# A nanobody against an ACT domain protein

The target is an ACT domain-containing protein from the Telluria group, and the sequence may cover just one domain. The binder is a 118-residue nanobody.

Target: MPIPAPPRYSGSMELHEKIFRLRVERDVATATMETVLAVLRRGGLGLHSLSMAPGRHGVDVHVRVQADAPEPLLLCRLRLCNIIGVLKIRELPSAPDRRT

Starting nanobody: QVQLVESGGGLVQAGGSLRLSCAASGSIFPFFLMGWYRQAPGKQRDFLAVIAINGNAEYADSVKGRFTISRDNAKNTAYLQMNSLKVEDTAVYYCAAALPSESTLDYWGQGTQVTVSS

This is the structural model for those sequences.
């Protein structure tokens, strides 16, 4: 029986990128960020950059992630939404420059 | 042992509609993610849609507006409503799923044929 694993995007020079803004609960921020990074690592995503700063209602986190296909980024968004210490997630618009 | 079984495929005229179902068996836990992919002969697999246990869904750009994914968590079943079908939608359609502990979609069905005639 076929196990579909063909990466139509494997070998592609196309780079897909998303910027997620997370609001992370202050009291559990370290553990929450460990979980965030585990999601990225296990999903095979490239971590371009990550920043954290105190915010009014928690810790504001911006994470810029990259993949060679759009699907891993869509799965990532769904998994990040499910992390208990992530109070809010928003996708920010990408800059209109080349990402390759 | 966990199995995904697709159903609802068949022959349909262009412009028509079809609803696919994917029933999971052998798991007492609902899948965190369930999704649909397709593969036409000689082509690579295409992602279509994915839905999380809380109902949040994502779609490939090529099917937004025509296809709708949904799920029934009590039945551990996902559905793909396909409207305005085109000949280029002809493919084998596969269901895929992930448990909460999994990073990727590790469970796959055998596929169901969808053929759209002009």
């Amino acid at each position: 029986m076929p196990i579909p694993a063909p990466p139509r995007y494997s070998g592609s020079m196309e780079l897909h990128e998303k910027i997620f803004r997370l609001r992370v609960e202050r009291d559990v921020a370290t553990a929450t960020m460990e979980t965030v990074l585990a999601v990225l690592r296990r999903g095979g995503l490239g971590l371009h950059s990550l920043s954290m700063a105190p915010g009014r209602h928690g810790v504001d986190v911006h994470v810029r992630v990259q993949a060679d296909a759009p699907e891993p980024l869509l799965l990532c968004r769904l998994r990040l939404c499910n992390i208990i210490g992530v109070l809010k997630i928003r996708e920010l618009p990408s800059a209109p420059d080349r990402r390759t | 042992q966990v199995q995904l079984v697709e159903s609802g495929g068949g022959l349909v005229q262009a412009g028509g509609s079809l609803r696919l179902s994917c029933a999971a068996s052998g798991s007492i836990f609902p899948f965190f993610l369930m999704g649909w992919y397709r593969q036409a002969p000689g082509k690579q697999r295409d992602f279509l849609a994915v839905i999380a246990i809380n109902g949040n869904a994502e779609y490939a750009d090529s099917v937004k507006g025509r296809f709708t994914i949904s799920r029934d968590n009590a039945k551990n079943t996902a559905y793909l409503q396909m409207n305005s079908l085109k000949v280029e939608d002809t493919a084998v359609y596969y269901c895929a799923a992930a448990l909460p502990s999994e990073s990727t979609l590790d469970y796959w069905g055998q596929g169901t044929q969808v053929t759209v005639s002009s």

Numbering runs sequentially along each chain, not by an antibody scheme. All structures and binding outcomes here are computed, and none has been measured.

The starting design sits on a helical face of the target. From CDR1, F32 lies against target L78, R79 and N82, and L33 against L78. In CDR2, V50 touches target L75 and L78, while E58 forms a salt bridge with R77. S103 in CDR3 hydrogen-bonds to target R42 and, through its backbone, to R79. The framework helps too: Y37 and F47 meet target E71, and R45, Y94 and W108 meet P4.

Each round mutates the nanobody and compares it with the baseline, the best design so far.

## CDR3 and CDR1, near target R42 and L78

How does S101T/S103M alter the interaction between binder and target? It is predicted to leave it about the same. In CDR3, M103 gives up serine's hydrogen bond to target R42 but lies against V39, R42 and R79, keeping the backbone bond. T101 grazes R42, and framework W108 gains target P6. The added packing may just offset the lost bond, and the baseline stays.

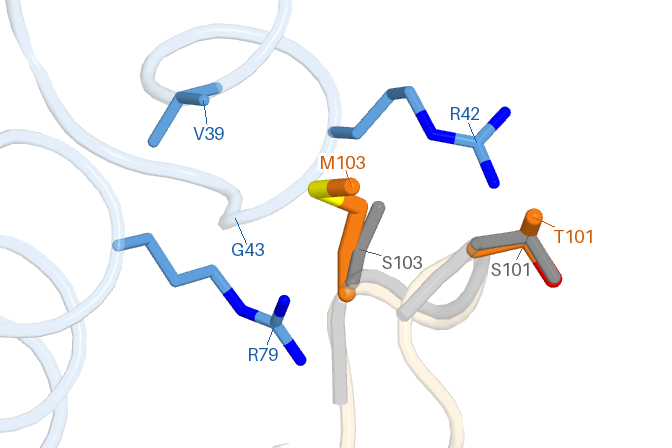
S103M and S101T near target V39, R42 and R79, with old side chains gray, new ones orange and target residues blue. Only one of the repeated predictions is pictured each time, with dashes for its possible hydrogen bonds; the text counts only contacts that most of the models share.

Weaker or stronger: the binder with L33R/S103K? Weaker, by prediction. The model cannot place this variant reliably, so its contacts are unknown. Plausibly, arginine is a poor substitute for leucine against the nonpolar target L78, and lysine is unwelcome beside the positive R42 and R79.

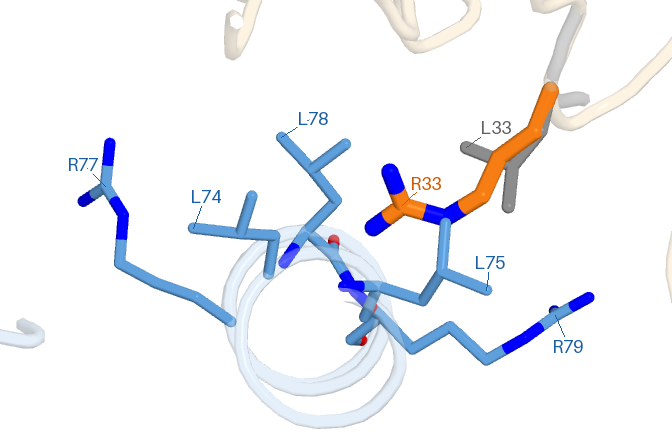
L33R overlaid on the baseline pose, near target L75, L78 and R79.

Is L33F/D106R an upgrade over the baseline? No, it is a predicted downgrade, with no dependable pose. D106 in CDR3 has no stable contact to lose, whereas L33 rests on target L78. A rigid ring may fit badly there, though the added positive charge could also matter.

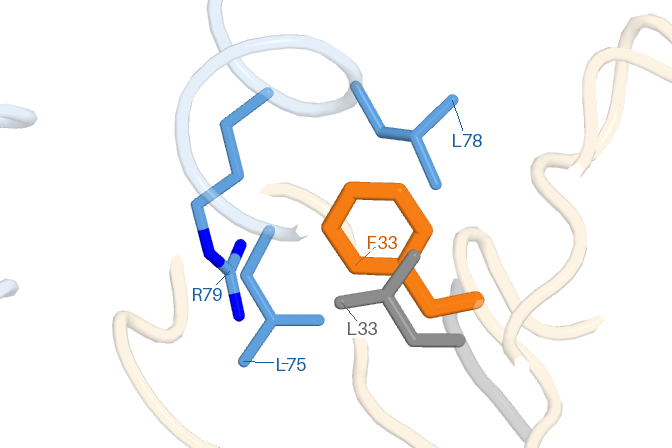
L33F near target L75, L78 and R79.

## CDR2 and CDR3, near target R77, R79 and R42

Does A57F/L99Y impair binding? No, it improves predicted binding, and both mutations join the baseline. Neither original residue holds a lasting contact. Now the backbone of F57 in CDR2 hydrogen-bonds to target R77, and Y99 in CDR3 brushes R79, while framework R45 leaves P4. These modest contacts do not fully explain the gain, and neither mutation can be credited alone.

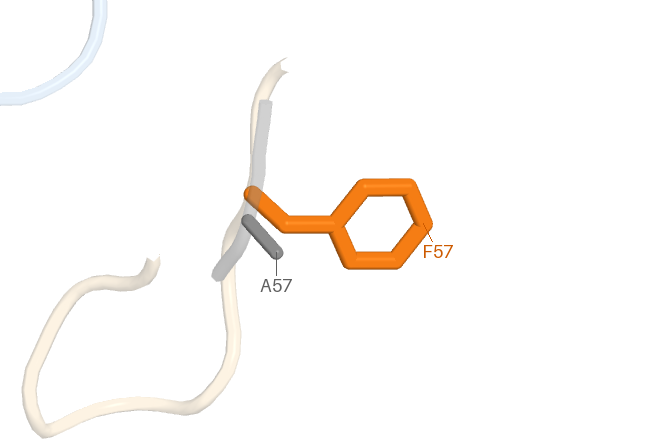
A57F, with no target residue close enough to be drawn.

What's the binding verdict on S101D/S103P? Indifferent: no real change is predicted. In this baseline, S103 hydrogen-bonds to the backbone of target R42. Proline cannot donate that bond but still rests on R42, suggesting the bond is dispensable. D101, like the serine before it, only skims R42, with no salt bridge. Neither mutation is kept.

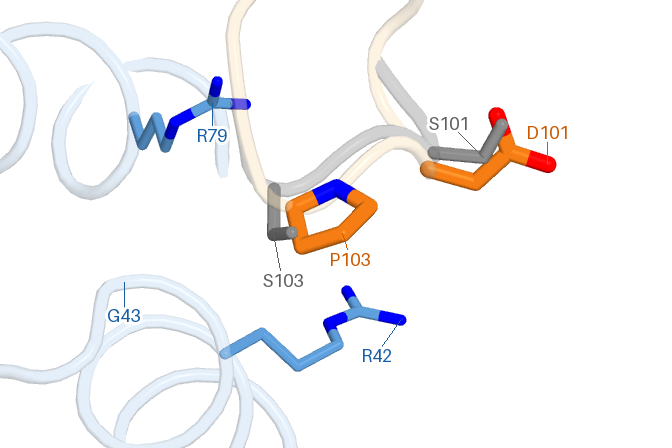
S103P and S101D near target R42, G43 and R79.

How does F32G/S101D change the interaction? It is greatly diminished in the prediction, and no clear pose emerges. Glycine removes the CDR1 ring that lies on target R79 and N82. Since S101D was tolerated in the previous pair, the loss may come from the missing ring or from this particular combination.

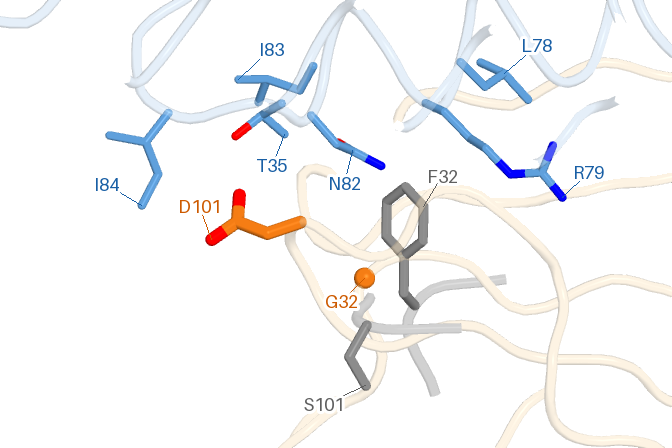
F32G and S101D near target L78, R79, N82 and I84.

Is the binder weaker or stronger with Y99E/S103T? It is expected to be weaker. E99 loses tyrosine's light touch on target R79, and T103 lies against R79 instead of bonding to R42. The binder's E102 gains a salt bridge with R42, so a new charge pair does not guarantee a better design.

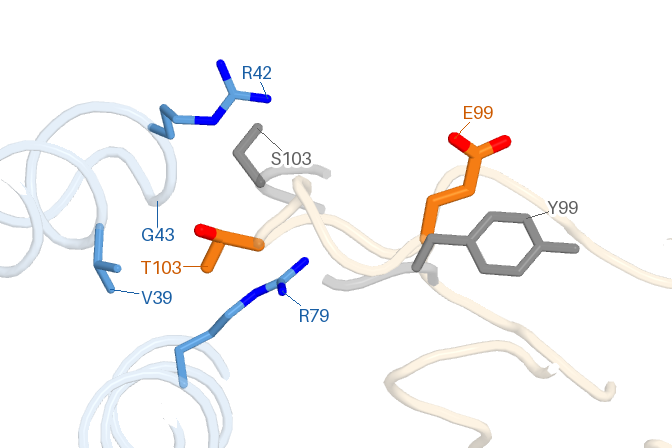
S103T and Y99E near target V39, R42 and R79.

Would S103P/D106R be an upgrade? No, it is modelled as a sideways move and is not kept. P103 again rests on target R42 without serine's hydrogen bond, and position 106 stays out of steady contact with either charge. That tolerance makes L33F the likelier cause of the earlier L33F/D106R loss.

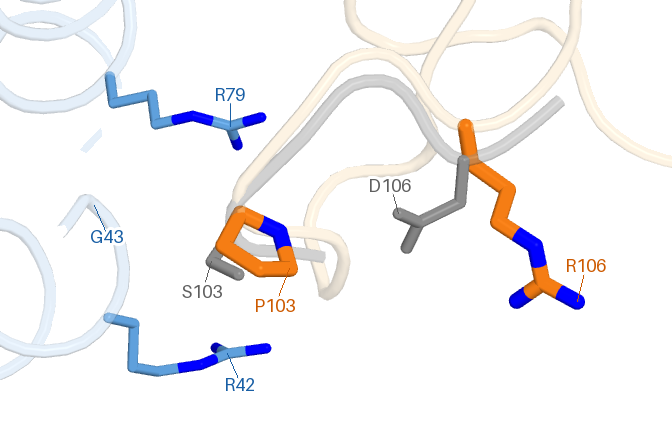
S103P and D106R near target R42, G43 and R79.

## CDR1 and its partners, near target L78 and N82

Is binding impaired by F32W/Y59K? Yes, severely, according to the prediction, which finds no reliable placement. Tryptophan may be too large for the space F32 occupies against target R79 and N82. Lysine also replaces a CDR2 ring that grazes target L74, so the cause is unresolved.

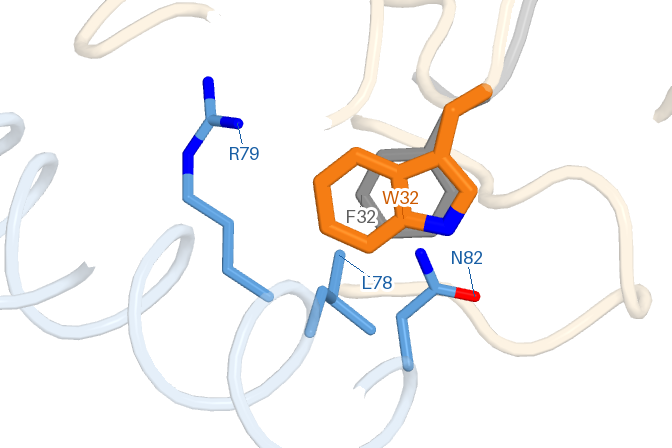
F32W near target L78, R79 and N82.

What's the verdict on L33F/F57T? Unfavorable: much weaker predicted binding, with an uncertain pose. Phenylalanine again replaces the leucine on target L78. Threonine could in principle keep the backbone bond from position 57 to target R77, but its branched side chain might reshape CDR2.

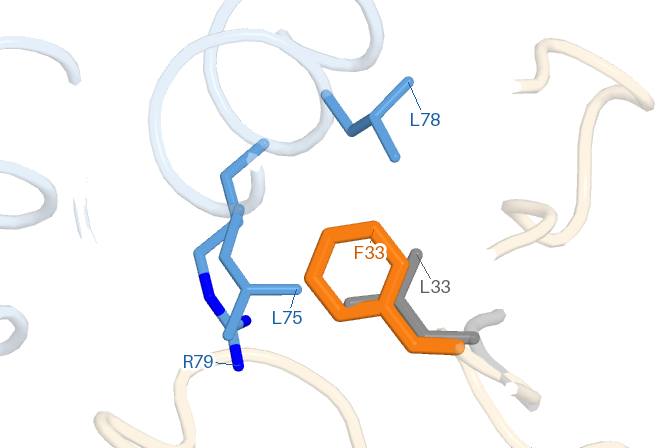
L33F beside target L75, L78 and R79.

What does F32G/S103P do to the interaction? It is predicted to enhance it greatly, and this variant becomes the baseline. The nanobody shifts on the target. G32 only grazes target N82, while L33 now reaches R79 and N82 as well as L78. P103 lies on target A38 and V39, a nonpolar patch suited to its ring, in place of serine's bond to R42. Framework Y37 and F47 leave target E71, and F47 gains L75.

CDR3 also meets the end of the target's L78 helix and the loop beyond. The backbone of Y99 bonds to target N82, and S101 bonds to the backbones of N82 and I84.

With other partners, F32G fared badly and S103P made no difference, so the gain seems to depend on the combination. Perhaps removing the ring makes room for a pose that the stiffer CDR3 supports.

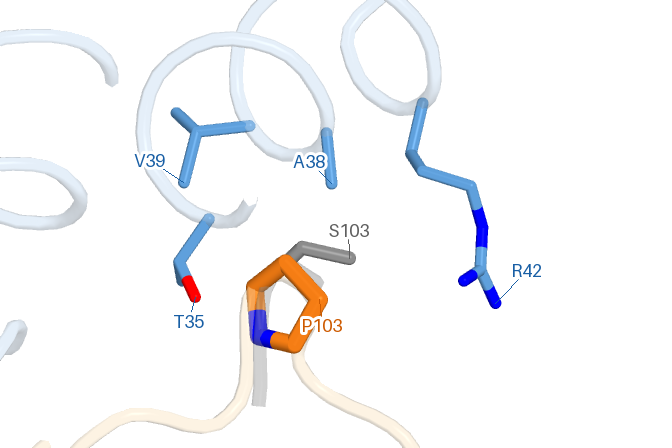
S103P near target T35, A38, V39 and R42, with the earlier binder overlaid on the variant's pose.

## CDR2 and its partners, near target R77 and L74

Weaker or stronger with E58F/Y99N? Far weaker, the model predicts, and it settles on no trustworthy pose. Phenylalanine cannot reproduce the salt bridge from E58 to target R77. Asparagine could retain the backbone bond from position 99 to target N82, though losing the tyrosine ring may unsettle CDR3.

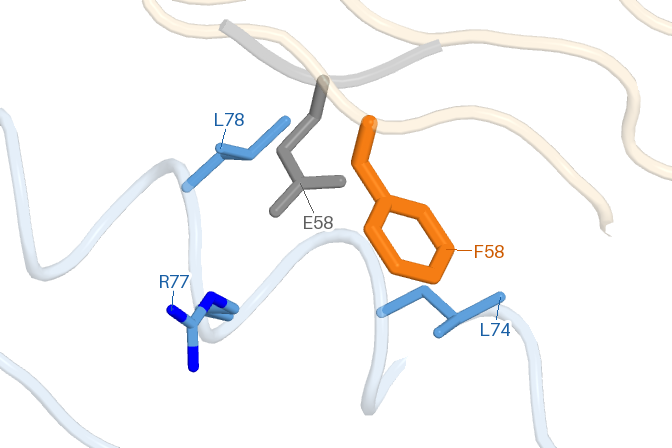
E58F near target L74, R77 and L78.

Is G32T/Y59M an upgrade on the baseline? No, it is a large predicted downgrade, with the placement left in doubt. Threonine adds a branched side chain close to target N82, where this pose may need glycine's small size or flexibility. Methionine removes the ring skimming target L74 and could share the blame.

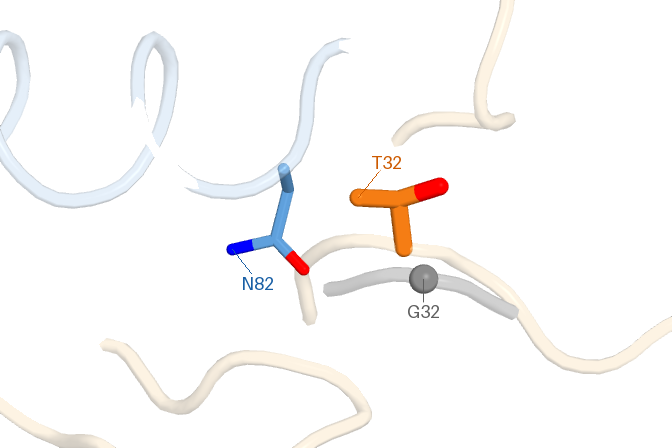
G32T near target N82.

## CDR3 and its partners, near target V39 and I84

Does L33F/P103S impair binding? Yes, predicted binding is badly impaired, and no firm pose is found. Both mutations alter nonpolar contacts. The ring may crowd the place L33 fills among target L78, R79 and N82, while serine offers A38 and V39 less nonpolar surface than proline does.

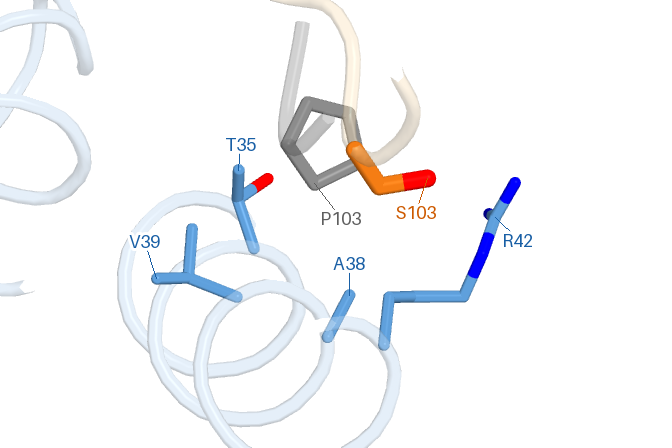
P103S overlaid on the baseline pose, near target T35, A38 and V39.

What's the binding verdict on L33Y/S101I? Unfavorable: binding is expected to be much weaker, and the pose is unresolved. Tyrosine brings another bulky ring to position 33. Isoleucine lacks the hydroxyl with which S101 bonds to the backbone of target I84, and its bulk may disturb the neighboring backbone bond to N82.

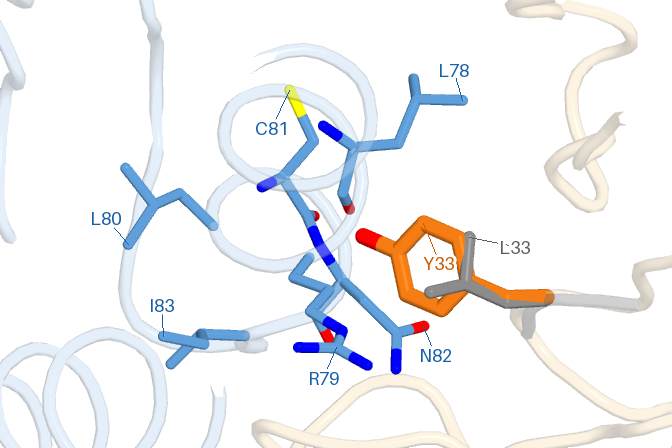
L33Y overlaid on the baseline pose, near target L78, R79 and N82.

How does F57M/P103S affect the interaction? The modelled interaction is sharply diminished. The binder moves, S103 loses proline's hold on target A38 and V39, and S101 no longer lies against I84. M57 also loses phenylalanine's slight contact with target R77 and L78. This fits the idea that proline holds CDR3 in place, although F57M may contribute.

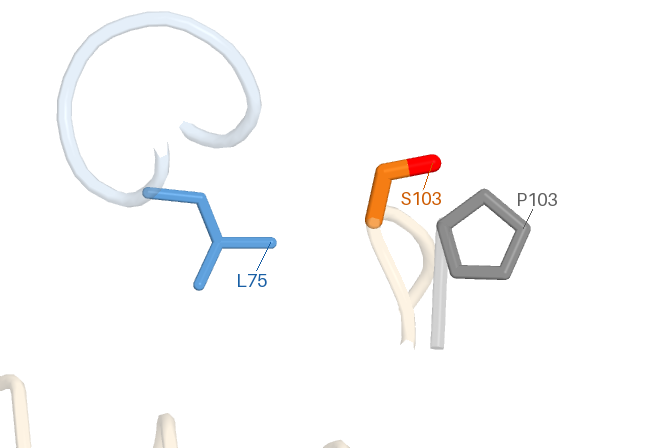
P103S with target L75 drawn, and the earlier binder overlaid on the variant's pose.

Is Y59R/P103V weaker or stronger? Much weaker, as computed, with no convincing placement. Valine is nonpolar enough for target A38 and V39 but lacks proline's backbone constraint, so loop shape may matter. Arginine also puts a positive charge where Y59 brushes target L74, which clouds that reading.

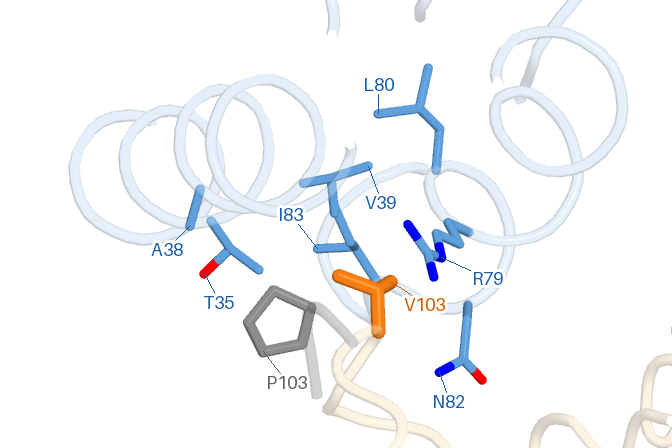
P103V overlaid on the baseline pose, near target T35, A38 and V39.

Does Y99S/T104P count as an upgrade? No, it is a steep downgrade in the model, and its contacts cannot be read reliably. T104 rests on target R42, and a proline directly after P103 could distort that turn. Serine removes the ring at 99, possibly loosening the backbone that bonds to target N82.

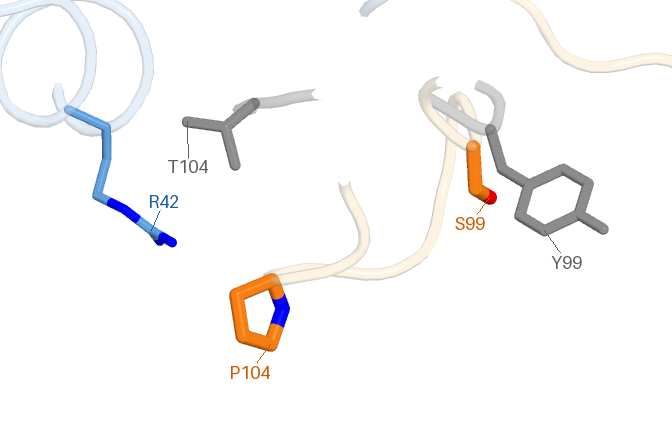
T104P and Y99S overlaid on the baseline pose, near target R42.

## CDR1 and CDR2, around target L78

Does L33D/E58A impair binding? Yes, a large loss is predicted, without a credible pose. Aspartate puts a charge where leucine covers the nonpolar target L78, and alanine cannot form the salt bridge to R77. Either change could account for the result.

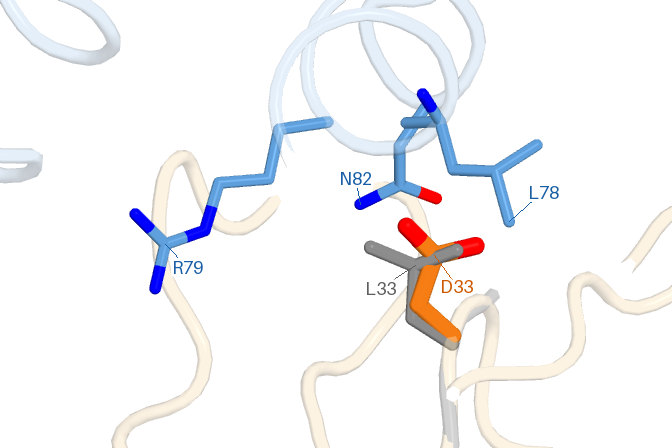
L33D overlaid on the baseline pose, near target L78, R79 and N82.

## What this target wants

The best design carries F32G/A57F/L99Y/S103P. Its interface is modelled with confidence, and its predicted binding is far better than the start's.

Final nanobody: QVQLVESGGGLVQAGGSLRLSCAASGSIFPFGLMGWYRQAPGKQRDFLAVIAINGNFEYADSVKGRFTISRDNAKNTAYLQMNSLKVEDTAVYYCAAAYPSEPTLDYWGQGTQVTVSS

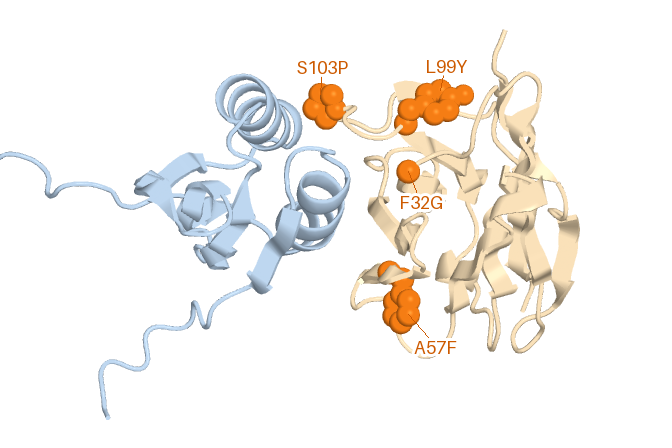
The final complex, with the target pale blue, the binder pale orange and the side chains that differ from the start as orange spheres.

The predictions favor nonpolar cover for the target's helical leucines: binder L33 on L78, F47 on L74 and L75, and V50 on L75. Beside them, they favor an acidic residue at 58 to pair with target R77.

In CDR3, they favor proline at 103 against target A38 and V39, together with glycine at 32 in CDR1. T104 rests on target R42. Y99 and S101 supply hydrogen bonds around target N82 and I84, with P100 lying against I84, so a small hydroxyl side chain appears to suit 101 in this pose. The rings at 57 and 99 are worth keeping, though their side-chain roles are unclear.

The predictions argue against aromatic or charged residues at 33, removing the acid at 58, and, once this pose is reached, adding bulk at 32 or replacing P103. Every mutation was tested in a pair, so these preferences are inferences, and a change that looks neutral or harmful with one partner may help with another.